Designing a nanobody against the bacterial UPF0102 protein ENG68_01405

A glutamate sits on a helix of the UPF0102 protein ENG68_01405, its negative charge flanked by basic and hydrophobic neighbors. This helix and nearby loops form the site for a 124-residue nanobody. All structures and outcomes described here are computed predictions, and none has been measured.

Target sequence: MRNILLGRYGEDKAEEFLKKNGYKIIERNFKTKFGEIDIIAKNKRQIVFIEVKTRSSIKFGYPEESVDNKKFNRIKRCAEIYLLKTGKEKVPVRFEILSILKSRDKISFKILPAE

Starting nanobody: QVQLVESGGGLVQAGDSLRVSCAGSGFDFSTYILGWFRQAPGKEREFVASIFFGGSTDYADSVRGRFTISRDNAESMMYLQMNSLKPEDTAVYYCAAGDYEDVVNYGPDEFAYWGQGTQVTVSS

The predicted pose of the binder on its target:
Amino acid sequence: MRNILLGRYGEDKAEEFLKKNGYKIIERNFKTKFGEIDIIAKNKRQIVFIEVKTRSSIKFGYPEESVDNKKFNRIKRCAEIYLLKTGKEKVPVRFEILSILKSRDKISFKILPAE
Amino acid sequence: QVQLVESGGGLVQAGDSLRVSCAGSGFDFSTYILGWFRQAPGKEREFVASIFFGGSTDYADSVRGRFTISRDNAESMMYLQMNSLKPEDTAVYYCAAGDYEDVVNYGPDEFAYWGQGTQVTVSS
Repeated sequence: MRNILLGRYGEDKAEEFLKKNGYKIIERNFKTKFGEIDIIAKNKRQIVFIEVKTRSSIKFGYPEESVDNKKFNRIKRCAEIYLLKTGKEKVPVRFEILSILKSRDKISFKILPAE
Repeated sequence: QVQLVESGGGLVQAGDSLRVSCAGSGFDFSTYILGWFRQAPGKEREFVASIFFGGSTDYADSVRGRFTISRDNAESMMYLQMNSLKPEDTAVYYCAAGDYEDVVNYGPDEFAYWGQGTQVTVSS
């Protein structure tokens, strides 16, 4: 059970970390028929769409290494729907991966551009 | 009244390139998922490519890497750049538009608006 069920724990920890780093959380778990965006936030006057990746071991690589093009394209479509529904099509946006690696007694956080 | 009009079809040789276009009018082009479909003689209409209102794309496996879909929302235009054409690409090409609430699997029945088609013929 190396990285199962860490999604909710990881999302809670991700929100805490993001708030400390100047992100304002707009929404969690935005769902569409194309999939889900884990966190939508505002930072530096941009809307940030965030995928949270959590692992309990580095044996399978860092979490960010498992995001493929299919999943990223689905996230982009979900983001486009969000922007349309909220009337924010002209607001600058970015996509990020928040990697959370729990290693024994430590949790490490890493924010990476997804694009 | 909603209209989609394709243009740019023609007869080409295998290995050539061709660009087809779709002009939209009568609706807010910028809020729709757009797609290209094709229908060869005796076959069902099949998905070729799609592009979301913000530019995200998807392609049928048979054309991936050879075809490029694009859109210009300001001009209400959609394009399909077809490179490395093969005889099996011969078909009538249709542009289509659908609401994001309806388009899930890129089935033809999920798109509300259709052009009349433009013929693309690829000779060997």

Numbering runs sequentially along each chain, without an antibody scheme. At the start, the target's glutamate, E80, hydrogen-bonds to the binder's CDR2 loop, through the backbone at G54 and S56 and the side chain of S56. In the same loop, F52 rests against target F34, R77 and I81, F53 covers target E80, I81 and L84, and D58 forms a salt bridge with target R77.

From CDR1, T31 touches target L84. From CDR3, Y100 lies along target I81, L84 and K85, while E101 and V104 meet target K33. Each mutant is built on and compared with the reference, the best design so far. All substitutions are in the binder.

Q: Consider F53->A/V103->L. Does it raise, lower, or preserve predicted binding?

A: It lowers it. In the reference, F53 covers target E80, I81 and L84, whereas V103 only grazes target F34. The mutant cannot be placed reliably, so its contacts are unknown. Losing the ring is a plausible cause, but the two substitutions are not tested separately.

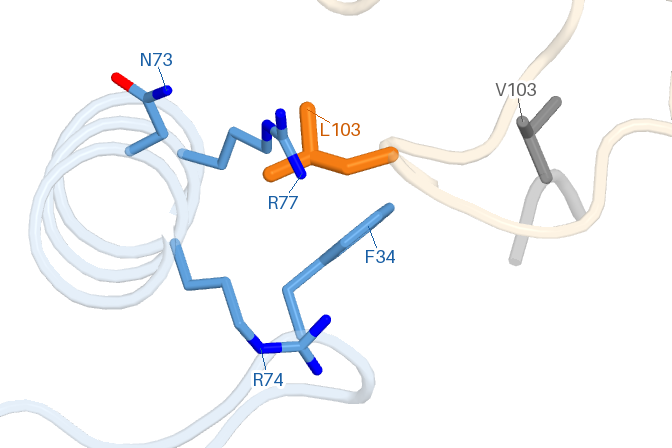
V103->L is overlaid on the reference pose, with the old side chain in gray, the new one in orange, and target F34, N73, R74 and R77 in blue. The close-ups each come from a single predicted structure, whose polar contacts are dashed; some don't hold up in repeat predictions, and the text doesn't count them.

Q: Is F52->Y an upgrade?

A: No, a predicted downgrade. F52 nestles among target F34, R77 and I81, and with tyrosine the model finds no dependable arrangement. The only addition is a hydroxyl, which suggests that this spot lacks the room or the polar partner for it.

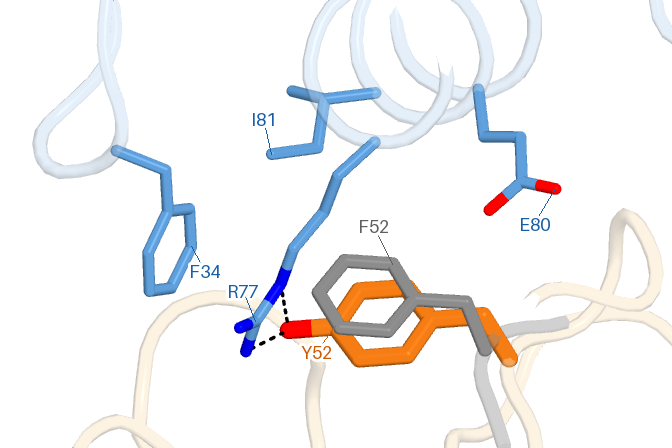
F52->Y is shown with target F34, R77, E80 and I81.

Q: Quick sanity check on G54->Y: gain, loss, or wash?

A: A predicted gain, and this mutant becomes the reference. Glycine offers just a backbone hydrogen bond to target E80. Tyrosine keeps it and lays its ring against target E80, L84 and E89. Binder F52 now also touches E80, and F53 and G55 gain backbone hydrogen bonds to it. The ring probably helps both by covering more surface and by settling the loop around the glutamate.

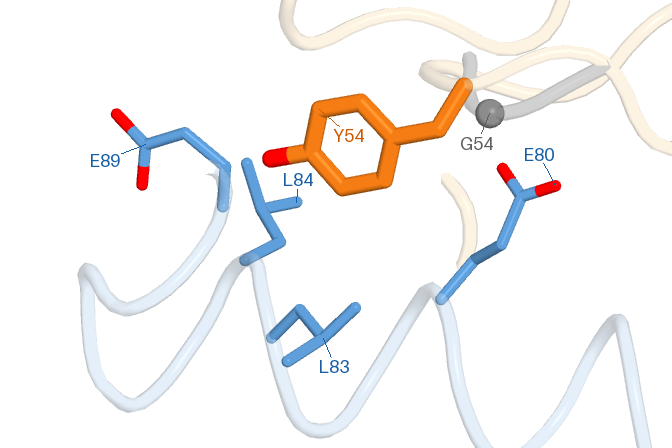
G54->Y appears beside target E80, L83, L84 and E89.

Q: If the Y54->N/G55->N mutant were made, would it lose grip on the target?

A: Yes, its grip is expected to loosen greatly. Both original residues bond to target E80 through the backbone, and Y54 also reaches target L84 and E89. No trustworthy complex emerges for the mutant. Giving up the broad ring, the flexible glycine or both could be responsible.

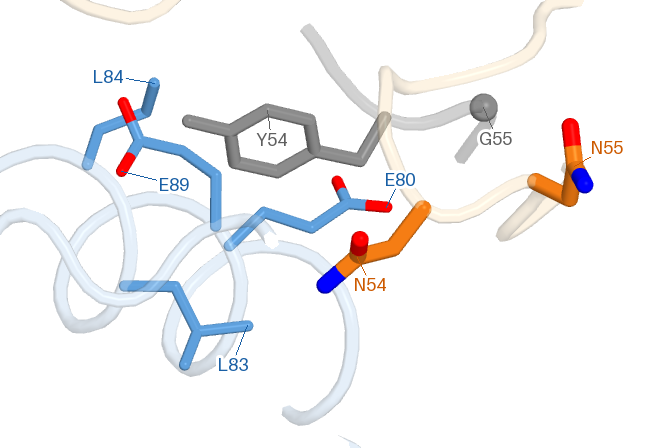
Y54->N/G55->N is drawn with target E80, L83, L84 and E89.

Q: Does the S56->E mutant still hold onto the target as well as before?

A: No, it is predicted to hold on far less well. S56 bonds to target E80 through both backbone and hydroxyl. The mutant's placement is uncertain, but replacing a small hydrogen-bond donor with a longer, negative side chain would likely repel E80.

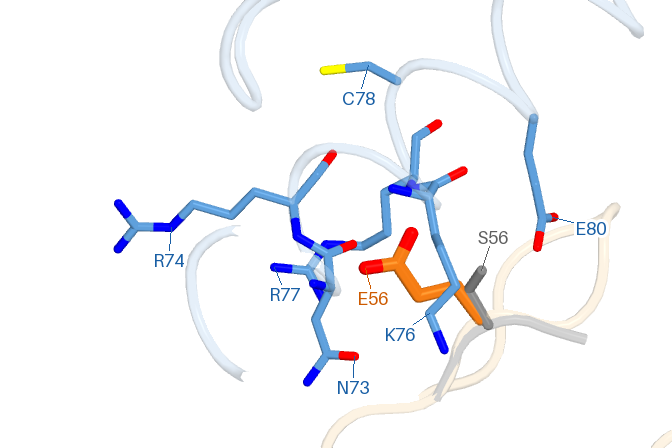
S56->E is overlaid on the reference pose near target N73, K76, R77 and E80.

Q: Is F53->H positive, negative, or null for affinity?

A: Strongly negative, by prediction. F53 lies across target E80, I81 and L84, and the histidine mutant has no well-defined position. Histidine keeps a ring but is smaller and more polar, so this patch appears to need a hydrophobic partner.

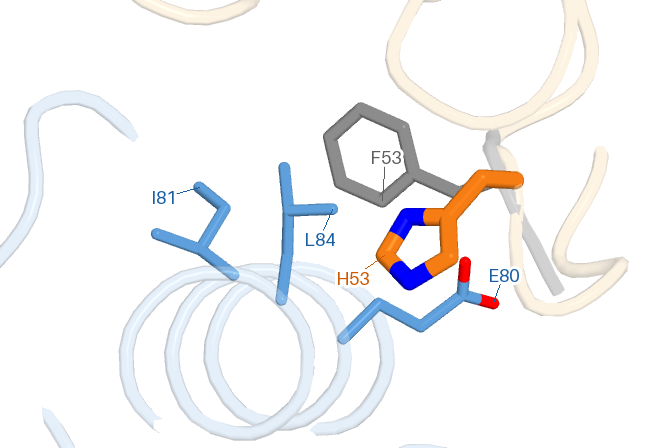
F53->H is superimposed on the reference pose beside target E80, I81 and L84.

Q: Consider F53->Y/Y106->K. Does it raise, lower, or preserve predicted binding?

A: It lowers it sharply. F53 sits on target I81 and L84, while Y106 only brushes target F34 and R77. The new contacts cannot be read with confidence. A hydroxyl may suit the hydrophobic patch poorly, and lysine may repel R77, but neither effect is isolated.

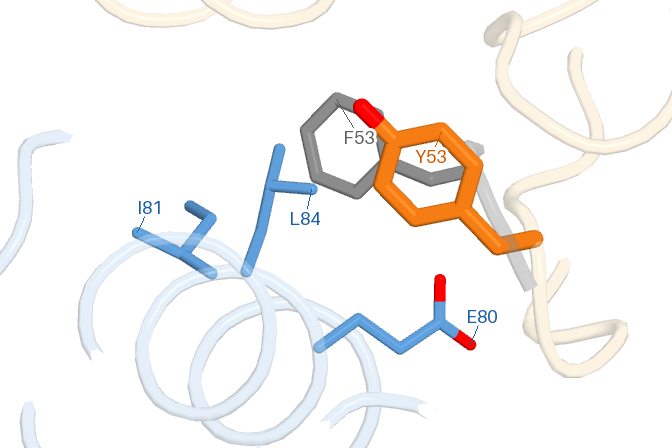
F53->Y is shown against target E80, I81 and L84.

Q: Is G55->N an upgrade?

A: No, a computed downgrade. Asparagine retains the backbone bond to target E80, but binder S56 loses its side-chain bond to that glutamate, and binder Y100 loses contact with target L84 and K85. Glycine may allow a loop shape that a side chain disturbs, with effects reaching CDR3.

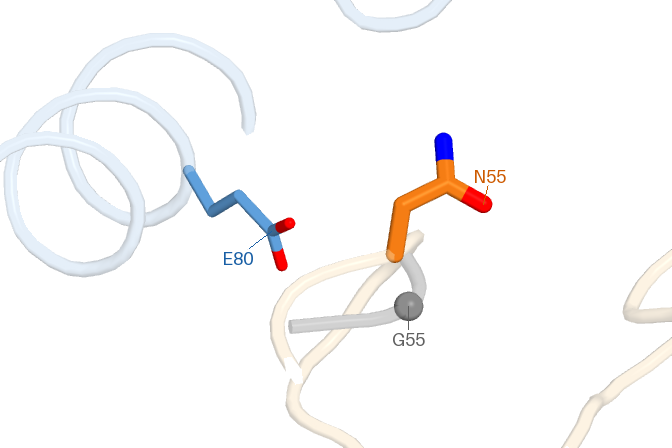
G55->N appears next to target E80.

Q: A quick check on S56->T: gain, loss, or wash?

A: A predicted gain, so T56 joins Y54 in the reference. Threonine preserves serine's backbone and side-chain bonds to target E80 and adds contact with target K76 and R77. Its extra methyl group probably leans on the hydrocarbon stems of those long side chains while the hydroxyl goes on serving the glutamate.

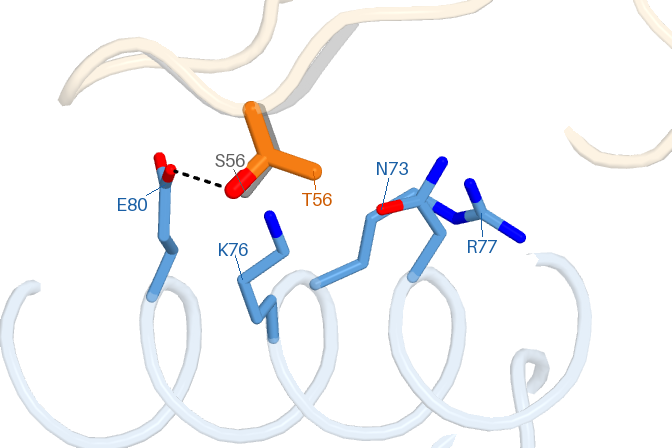
S56->T is drawn among target N73, K76, R77 and E80.

Q: If the G55->N/T56->N mutant were made, would it lose grip?

A: Yes, its modelled grip loosens greatly. N56 still touches target K76 and R77 and gains hydrogen bonds to target N73 and R77, but the side-chain bond to E80 disappears, although the backbone bonds survive. Binder T31 and Y100 leave target L84, while CDR3 gains contacts with target K33 and R77. The additions apparently fail to repay the losses. Since G55->N is unfavorable alone, position 56 cannot take all the blame.

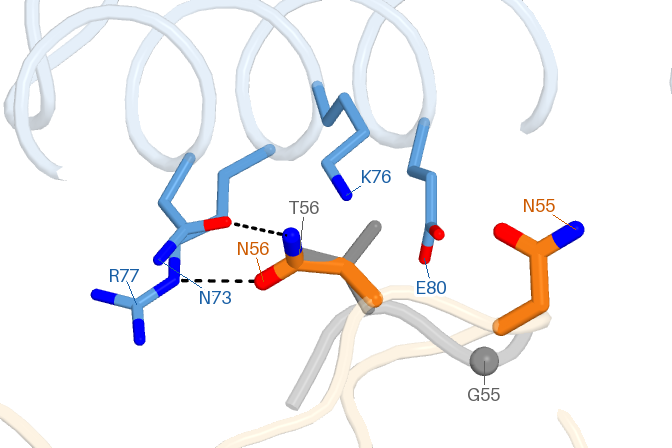
G55->N/T56->N is shown with target N73, K76, R77 and E80.

Q: Does the T56->P mutant hold onto the target as well as the reference does?

A: No, its predicted hold is much weaker. T56 bonds to target E80 and leans on K76 and R77, whereas the mutant yields no reliable complex. Proline has neither a hydroxyl nor a backbone NH to donate, and its ring restricts the backbone, all plausible handicaps beside E80.

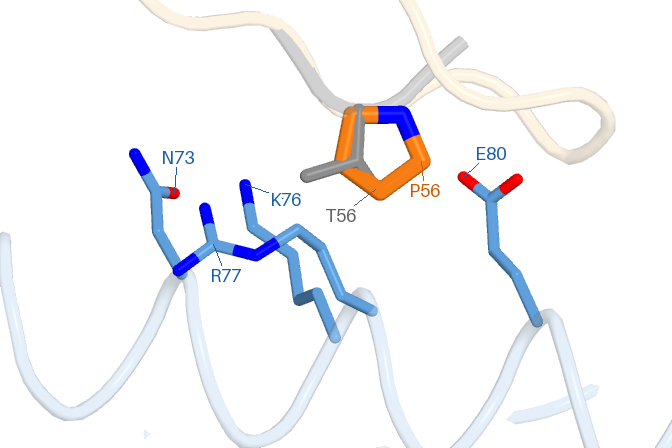
T56->P is overlaid on the reference pose with target N73, K76, R77 and E80.

Q: How does Y106->D rate for affinity: positive, negative, or null?

A: Most likely null, by prediction, and the reference keeps Y106. Tyrosine only skims target R77, while aspartate forms a salt bridge with it. The cost of drawing charged groups out of water may cancel the benefit, particularly as R77 already has a partner in binder D58.

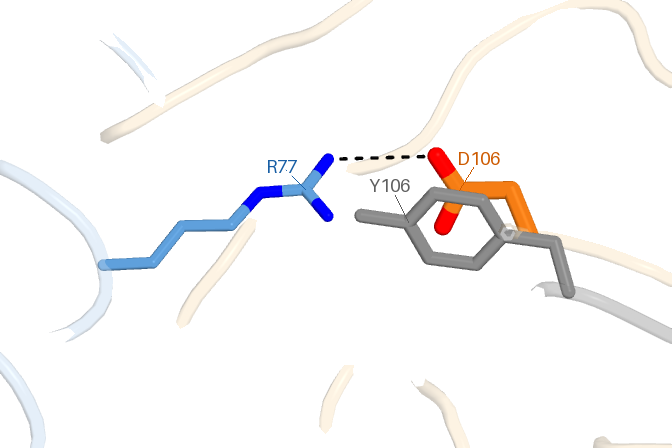
Y106->D appears beside target R77.

Q: Consider Y54->L/T56->S. Does it raise, lower, or preserve predicted binding?

A: It lowers it a great deal. Leucine stays on target E80 but touches L83 in place of L84 and E89. Serine keeps its bonds to E80 but gives up target K76 and R77, and binder G55 loses its backbone bond to E80. Both substitutions remove contacts that came with earlier gains, so both may contribute.

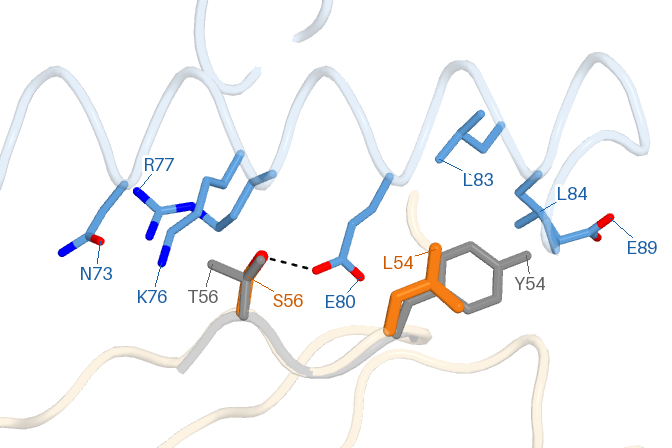
Y54->L/T56->S is drawn with target K76, R77, E80, L83, L84 and E89.

Q: Is F53->N/T56->Y an upgrade?

A: No, a large predicted downgrade. The mutant gives up the ring covering target I81 and L84 and the compact side chain bonded to target E80, and where it sits is unclear. Polarity at 53 and bulk at 56 are both reasonable suspects.

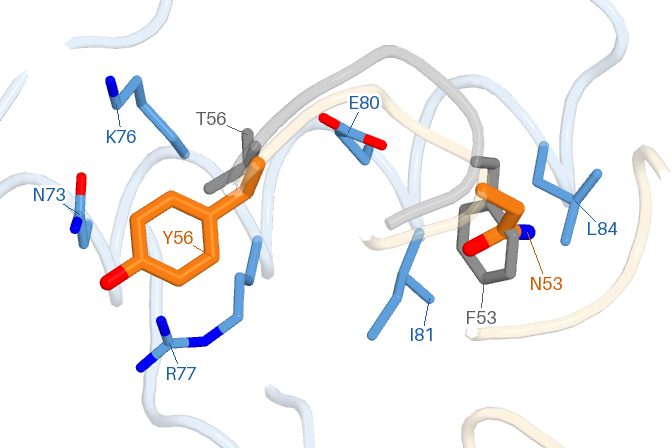
F53->N/T56->Y is superimposed on the reference pose near target K76, R77, E80, I81 and L84.

Q: Quick sanity check on F52->L/Y106->P: gain, loss, or wash?

A: A heavy predicted loss. F52 contacts target F34, R77, E80 and I81, while Y106 hardly meets R77. The model cannot settle the mutant on the target. Leucine may fill the ring's space poorly, or proline may distort CDR3, and this pair cannot distinguish the two.

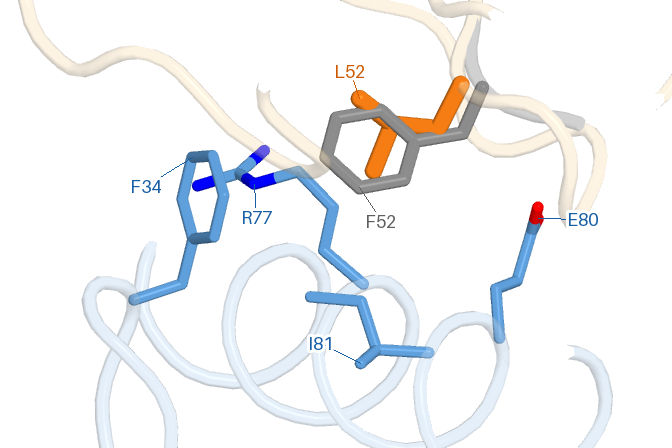
F52->L is overlaid on the reference pose among target F34, R77, E80 and I81.

Q: If the I33->L mutant were made, would it lose grip?

A: Yes, its grip is predicted to loosen severely. Binder I33 makes only glancing contact with target F34, and the leucine version has no dependable placement. The contacts do not explain so large an effect, though isoleucine's shape might support the neighboring binding loops.

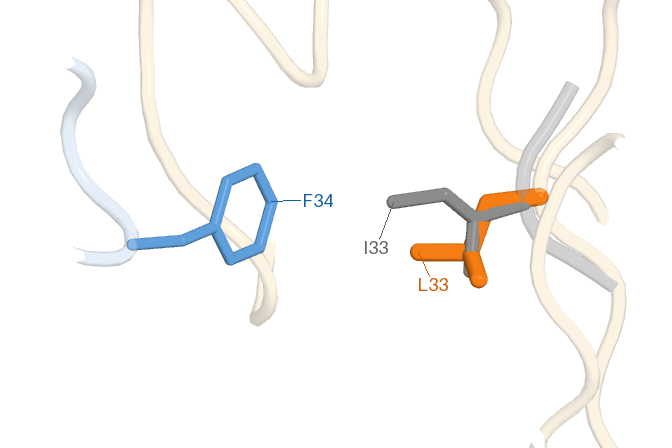
Binder I33->L is shown with target F34.

Q: Does the Y54->T/G55->Y mutant still hold on as well as before?

A: No, it is expected to hold on less well. Both positions keep their backbone bonds to target E80, and Y55 rests against it, but T54 lacks the old ring's packing against E80, L84 and E89. Binder Y100 also leaves target L84, though CDR3 gains backbone bonds to target K33 and contact with R77. A ring one position along seems a poor replacement for Y54.

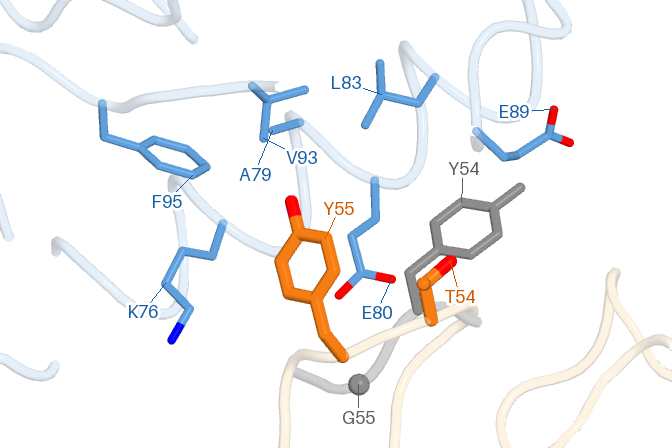
Y54->T/G55->Y appears with target residues including K76, E80, L83 and E89.

Q: Is T56->R positive, negative, or null for affinity?

A: Strongly negative, according to the prediction. T56 fits against target K76 and R77 while bonding to E80, and no credible arrangement emerges with arginine. Although arginine could in principle pair with the glutamate, it is probably too long here, and it brings positive charge toward K76 and R77.

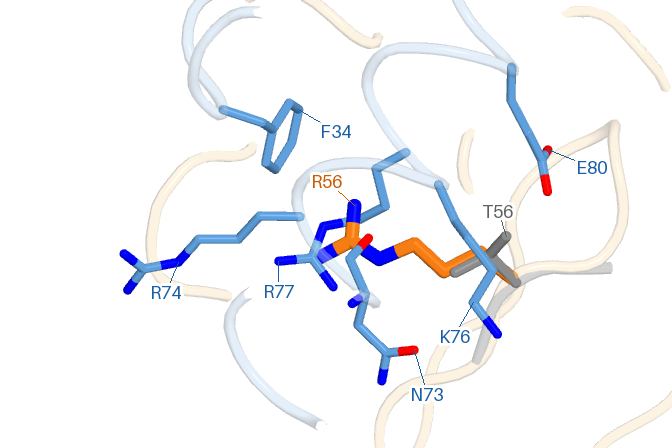
T56->R is superimposed on the reference pose near target N73, K76, R77 and E80.

Q: Consider L34->M/D102->R. Does it raise, lower, or preserve predicted binding?

A: It raises it, and both substitutions enter the reference. Neither binder position touches the target steadily before or after, so the contacts offer no explanation. Altered internal packing, loop shape or overall charge is possible, and neither substitution can be credited alone.

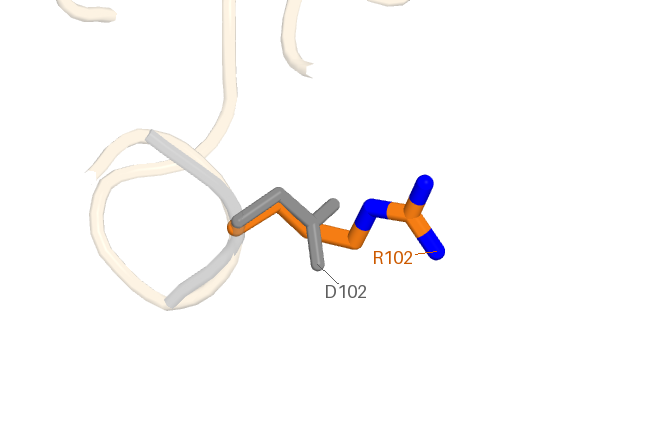
D102->R is shown with no target residue near enough to draw.

The best design overall carries L34->M/G54->Y/S56->T/D102->R. It is predicted to bind far better than the starting nanobody, with moderate confidence in the modelled interface.

Final sequence: QVQLVESGGGLVQAGDSLRVSCAGSGFDFSTYIMGWFRQAPGKEREFVASIFFYGTTDYADSVRGRFTISRDNAESMMYLQMNSLKPEDTAVYYCAAGDYERVVNYGPDEFAYWGQGTQVTVSS

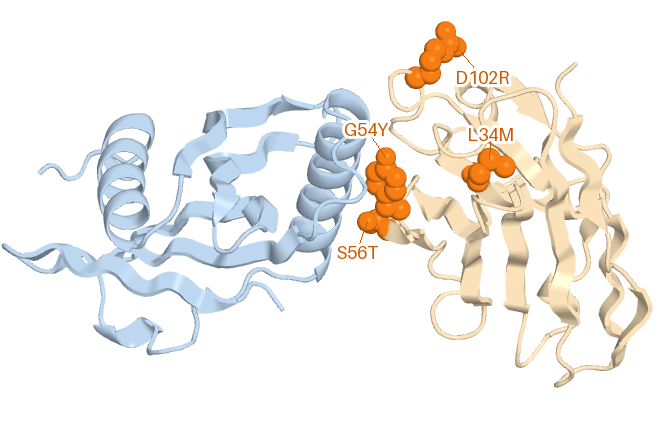
The whole final complex shows the target in pale blue and the binder in pale orange, with side chains that differ from the start as orange spheres.

The predictions favor a binder whose CDR2 wraps target E80 in backbone hydrogen bonds from positions 53 to 56 and covers the surrounding surface with aromatic rings. That means phenylalanine at 52 against target F34, R77 and I81, phenylalanine at 53 over I81 and L84, and tyrosine at 54 reaching L84 and E89. Glycine is preferred at 55. Position 56 does best with a small hydroxyl-bearing side chain, especially threonine, which also touches target K76 and R77.

Around this core, the favored design keeps binder D58 paired with target R77, T31 and Y100 on target L84, and V104 on target K33, although no mutant tests these positions. It also retains binder I33 and carries M34 with R102, for reasons the contacts leave open.

The predictions disfavor smaller or more polar replacements at 52 and 53, removal of the ring at 54, the side chains tried at 55, and charge, bulk or proline at 56, though some of this evidence comes from paired substitutions. Extra polar contacts elsewhere bring no evident benefit, so the hydrogen bonds to target E80 and the cover over I81 and L84 are best not traded for them.